# Minibinder design against a bacterial ACT domain-containing protein

Target sequence: MIAEPAAKPRTIVVRYEHAIDALDRVASILRRQRVRAEAFTAVASHDRATVQATIMFDSTDKTAARIVALLGRQVGVLAVEDWTSQTEDEADNGDDDSRL

Starting minibinder: SKVARFVIRSKGGFILIYLEEEDGKKTLTLQANNMTKSKFEKKMEKLKKIITKMLSKNKASASEQEIDSFLEETKEKLADNPNVELSLPVKNQ

Here is the predicted structure of the unmutated complex.
Amino acid sequence: MIAEPAAKPRTIVVRYEHAIDALDRVASILRRQRVRAEAFTAVASHDRATVQATIMFDSTDKTAARIVALLGRQVGVLAVEDWTSQTEDEADNGDDDSRL
Amino acid sequence: SKVARFVIRSKGGFILIYLEEEDGKKTLTLQANNMTKSKFEKKMEKLKKIITKMLSKNKASASEQEIDSFLEETKEKLADNPNVELSLPVKNQ
């Protein structure tokens, strides 16, 4: 029996050149690593030369590290930042805040 | 460059807060994504504490009134758009 490491929420921020195929290449890394993005938001810079994408997904430490490494090796990726240690998850306030 | 960063992730949406420094000037940025005015309002006290701590740890300052106005303006903009970005120049301490 192999105990599998638990998936944990991750926040990765990527800045990349605004090329036609850049979004597809970033998304393909997530697909090949079999992670489902819980959030994917991309905002172009003012001059539209670069894009900052915020990507949130659940994964093991090993999978997250592989995604960061793969993103960092992509042509046109300027920076990959792991914000996971600065991310706090909050429960939906409408769910279960009646702790009696 | 980003010298400090924090994210609150809430079902379907998130709030990014980060402090940047360029040419000796510090700027605090808040980006709310897929966030409602109501959800944001519930987080404002927590956000104020996070911002105050972030500025203090990074030798920056803004008055309580400036921080309150910054968060209130963000909340009001969220009434019309679930995706808001706002920046506040802050002082070196």

All structures and binding changes here are predictions from a computational model, not measurements.

## 1. R5I, F14L, K46Y

The binder takes R to I at position 5, F to L at 14 and K to Y at 46, and computed binding drops sharply against the parent (the best design so far, here the start). R5 forms a salt bridge with target E81, K46 bridges target E88 and E90, and F14 covers a patch around target M56. The mutant cannot be placed reliably, perhaps because both charges are gone.

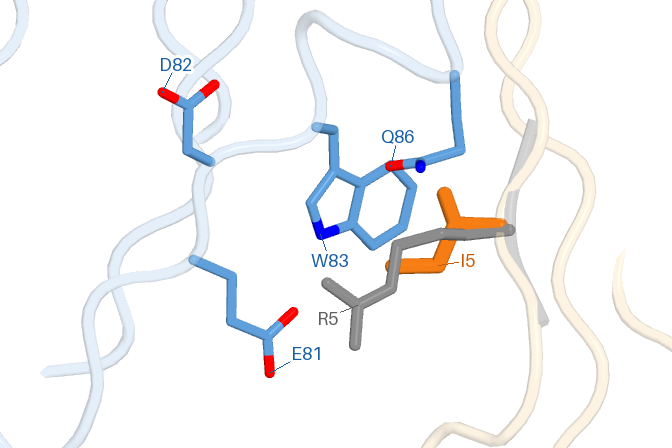
R5I near target E81 and W83, overlaid on the parent's pose, with the old side chain gray, the new one orange and target residues blue. Each close-up shows one of several predicted models, with close polar atoms joined by dashes; only those that persist from model to model count as bonds in the text.

## 2. R5D, K43G, K46Y

Predicted binding is reduced by R to D at position 5, K to G at 43 and K to Y at 46. All three original side chains pair with target glutamates, and D5 could repel target E81. The model finds no dependable arrangement, and the parent stays.

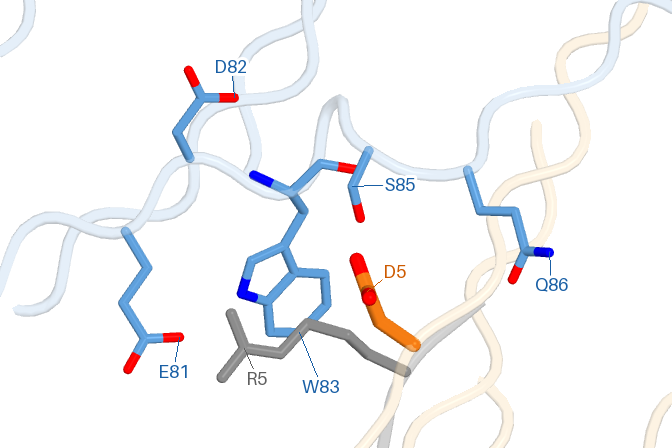
R5D with target E81, D82 and W83.

## 3. R5N, L16N, K43N

The calculation disfavors R to N at position 5, L to N at 16 and K to N at 43. Asparagine cannot keep the salt bridges to target E81 and E90, and is a polar substitute for L16 against target W83. The binding mode becomes uncertain.

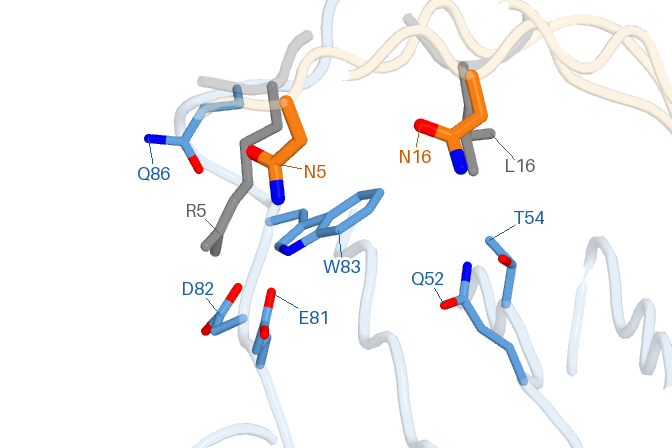
R5N and L16N with target E81 and W83.

## 4. R9S, K42E

R to S at position 9 with K to E at 42 gives a predicted loss and no trustworthy pose. Binder R9 contacts target P9 and M56 and bridges D89, while K42 only grazes target N93. Shortening R9 seems the likelier cause, though E42 also adds negative charge near an acidic target segment.

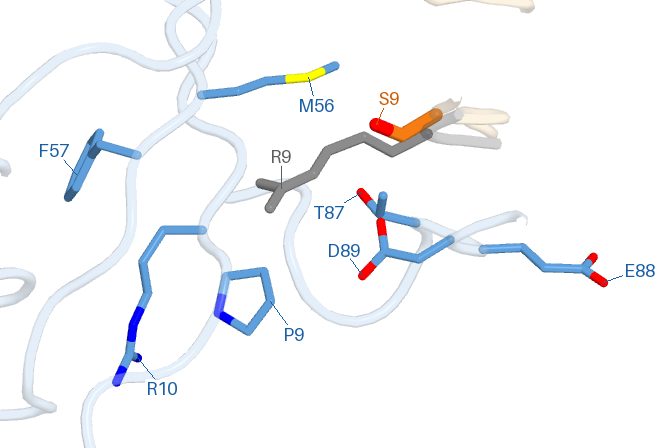
R9S with target P9, M56 and D89.

## 5. F6Y, R9Y

With F to Y at position 6 and R to Y at 9, computed binding goes far down. The ring lying against target E88 gains a hydroxyl, and the flexible cation reaching target D89 becomes a rigid aromatic. The modelled complex is too uncertain to separate these effects.

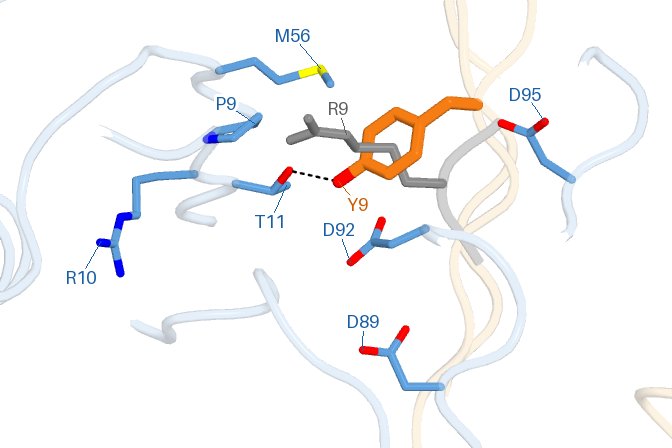
R9Y with target P9, M56 and D89.

## 6. R9D, F14V, L16V

R to D at position 9, F to V at 14 and L to V at 16 are predicted to diminish binding greatly. No reliable pose emerges. Plausibly D9 repels target D89, while the shorter valines cover less of target M56 and W83.

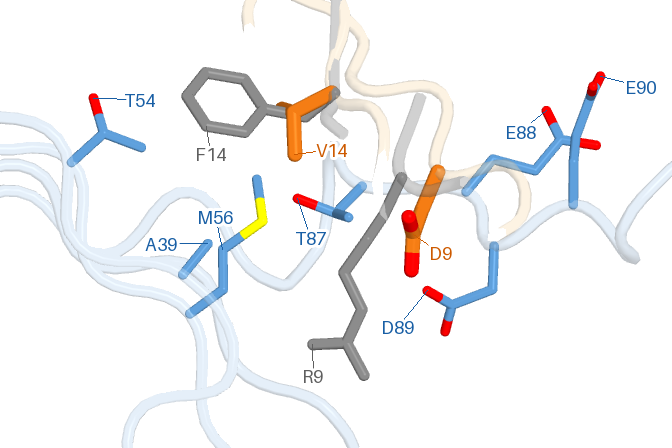
R9D and F14V near target M56 and D89, overlaid on the parent's pose.

## 7. F6K, F14P

Predicted binding is improved by F to K at position 6 and F to P at 14, and this mutant becomes the parent. Position 6 shifts from target E88 to Q86. P14 keeps target T41 and T54 but gives up A39 and M56. Binder V7 gains target T11, while R9 loses its salt bridge. Proline may stiffen its loop helpfully, but neither mutation is tested alone.

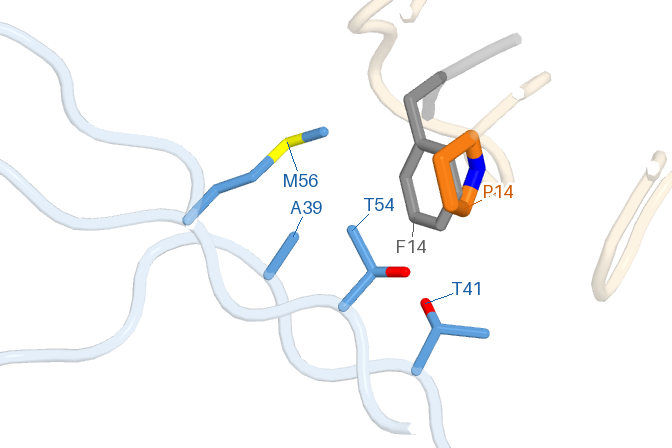
F14P with target A39, T41, T54 and M56.

## 8. Y18K

Y to K at position 18 brings a large predicted loss. Y18, on the binder's second strand, rests against target W83, which lysine hardly reaches. Binder K2 also leaves W83, and K46 loses its bridge to target E88. An aromatic ring probably helps seat the tryptophan.

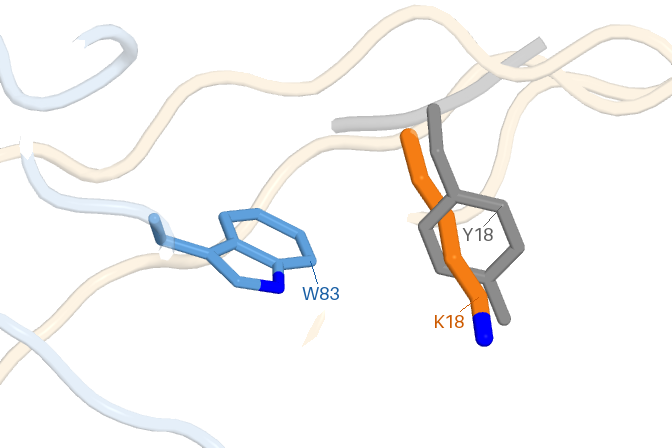
Y18K with target W83.

## 9. L16Y

L to Y at position 16 is strongly disfavored by the calculation. Leucine adjoins target W83 from the same strand as Y18, and the mutant has no credible placement. Tyrosine may be too bulky for this space.

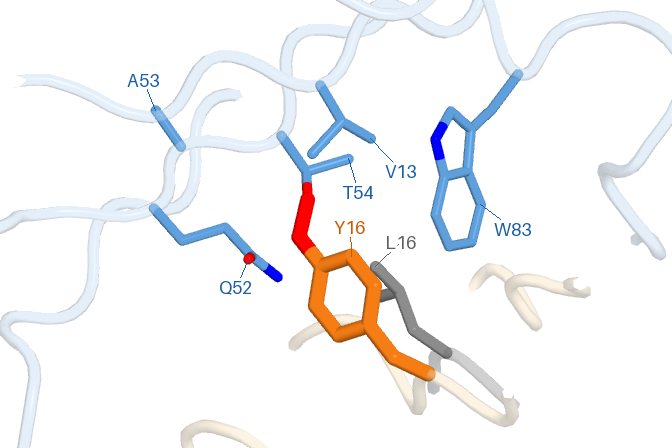
L16Y with target V13, T54 and W83.

## 10. K6L

Computed binding goes up with K to L at position 6, which is carried forward. Lysine touches only target Q86, whereas leucine spans Q86 and E88. Its branched side chain likely fits the carbon portions of these polar residues better.

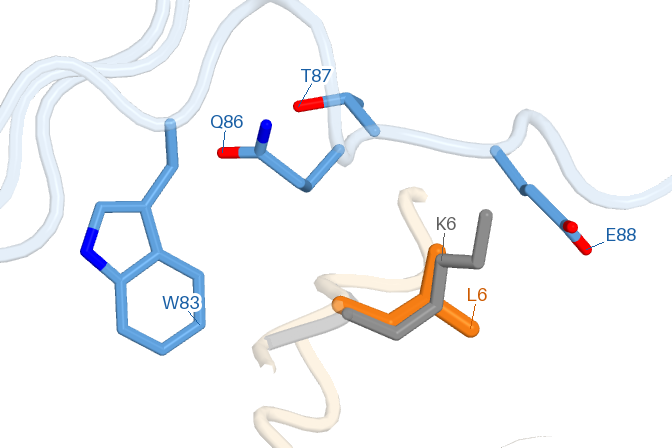
K6L with target Q86 and E88.

## 11. L6M, P14S

Predicted binding is much reduced by L to M at position 6 and P to S at 14. M6 keeps target E88 but drops Q86. S14 loses target T41 and T54 and merely brushes M56. Binder R9 regains its bridge to target D89, which apparently cannot offset the lost packing.

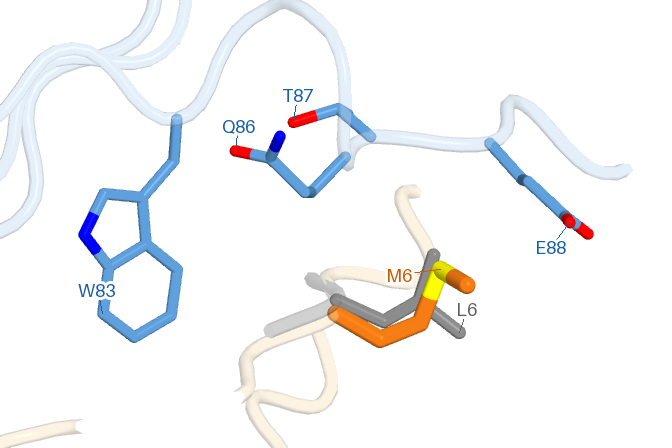
L6M with target Q86 and E88.

## 12. R5E, V7I

R to E at position 5 and V to I at 7 send computed binding steeply down, leaving the pose unresolved. Binder R5 bridges target E81 and hydrogen-bonds to Q86 and the D82 backbone. V7 sits among target T11, W83 and T87. Charge repulsion at 5 and crowding at 7 are both plausible.

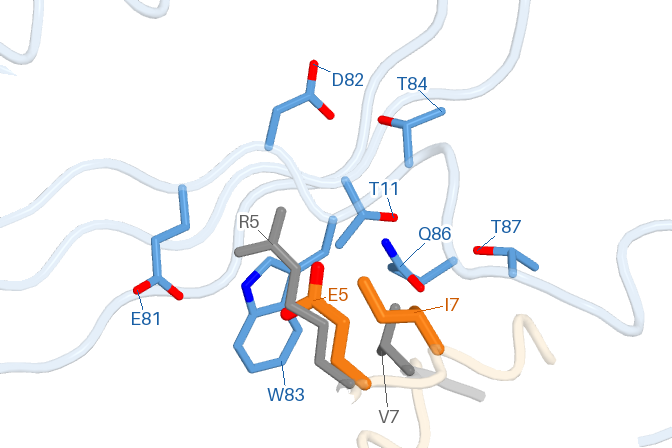
V7I and R5E with target T11, E81, W83 and T87.

## 13. R9N

R to N at position 9 is predicted to diminish binding substantially. N9 still touches target M56 and D89 and adds T87, but its backbone hydrogen bond to E90 disappears, as does binder S10's contact with E90. Arginine's length may help hold this end of the strand pairing together.

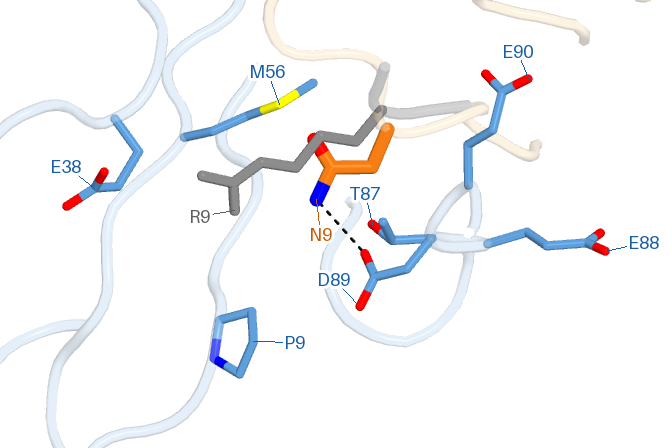
R9N with target M56, T87, D89 and E90.

## 14. I8L, S10N, K43V

I to L at position 8, S to N at 10 and K to V at 43 yield a predicted gain and a new parent. I8 scarcely meets target E88, whereas L8 lies along E88, D89 and E90. N10 keeps the E90 contact, and binder V43 trades a salt bridge with E90 for packing. Binder R9 bridges target D89 again, and L6 exchanges target Q86 for L100. Closer packing may explain the gain, but the mutations share the credit.

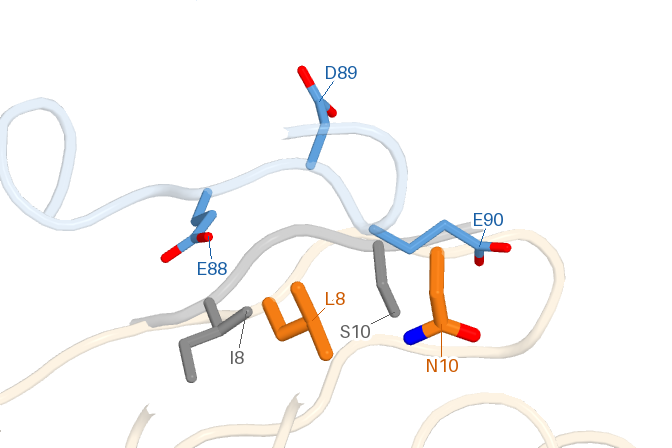
I8L and S10N with target E88, D89 and E90.

## 15. K2Y, L16S

The calculation heavily disfavors K to Y at position 2 with L to S at 16, and cannot settle on a pose. Tyrosine lacks the charge K2 offers target E81, and serine is probably too small and polar to replace L16 against target V13 and W83.

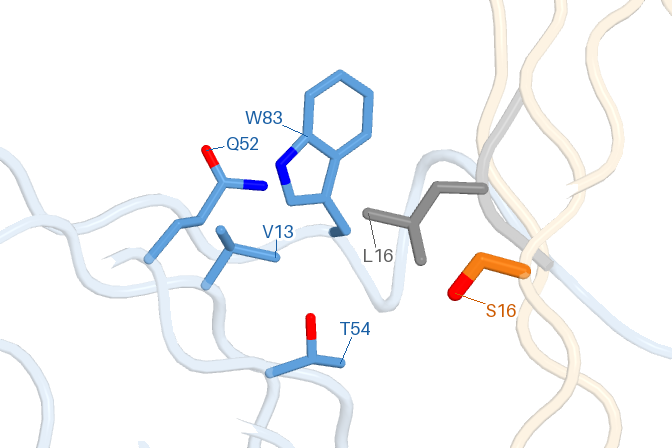
L16S with target V13 and W83.

## 16. K2I, R5K, L8I

Computed binding falls a long way with K to I at position 2, R to K at 5 and L to I at 8. I2 loses the bridge to target E81 and most contact with W83. K5 still bridges E81 but lacks arginine's hydrogen bonds to target D82 and Q86. I8 no longer reaches target D89. Any of these could contribute.

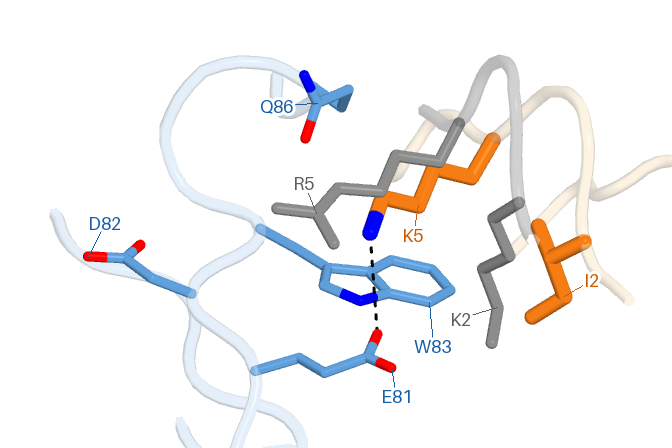
R5K and K2I with target E81, D82, W83 and Q86.

## 17. R5Q, N83G

R to Q at position 5 and N to G at 83 produce a large predicted loss. Q5 retains target W83 and Q86 but loses the E81 salt bridge and the D82 hydrogen bond. Binder G83, in the fourth strand, nearly lets go of target V43. The missing charge is a likely factor, though glycine could also loosen the strand.

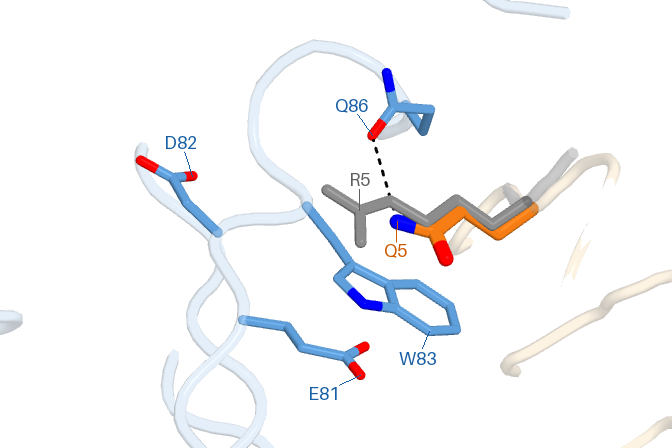
R5Q with target E81, D82, W83 and Q86.

## What the predictions favor

The best design is mutant 14, which carries F6L, I8L, S10N, F14P and K43V. Its predicted binding is far above the start's, with a confidently modelled interface.

Final minibinder: SKVARLVLRNKGGPILIYLEEEDGKKTLTLQANNMTKSKFEKVMEKLKKIITKMLSKNKASASEQEIDSFLEETKEKLADNPNVELSLPVKNQ

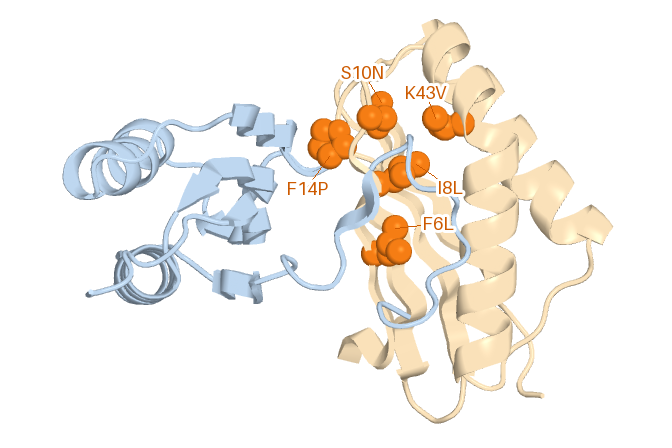
The final complex, with the target pale blue, the binder pale orange and side chains that differ from the start as orange spheres.

The predictions favor a first strand that pairs, through the backbone of binder V7 and R9, with target Q86, E88 and E90. Around target W83 they favor aliphatic V7 and L16 and aromatic Y18, with K2 and R5 supplying positive charge to target E81. Position 9 does best as arginine. Binder K46, K53 and K57 meet the target's acidic tail from the helix.

An acidic partner does not always call for a cation: the favored design sets L6, L8 and V43 against target E88 and E90. It also has a compact P14 against target T41 and T54.

The clearest things to avoid, each tested alone, are asparagine at binder position 9, tyrosine at 16 and lysine at 18. Every mutant replacing K2 or R5 is also disfavored, though always with other mutations present.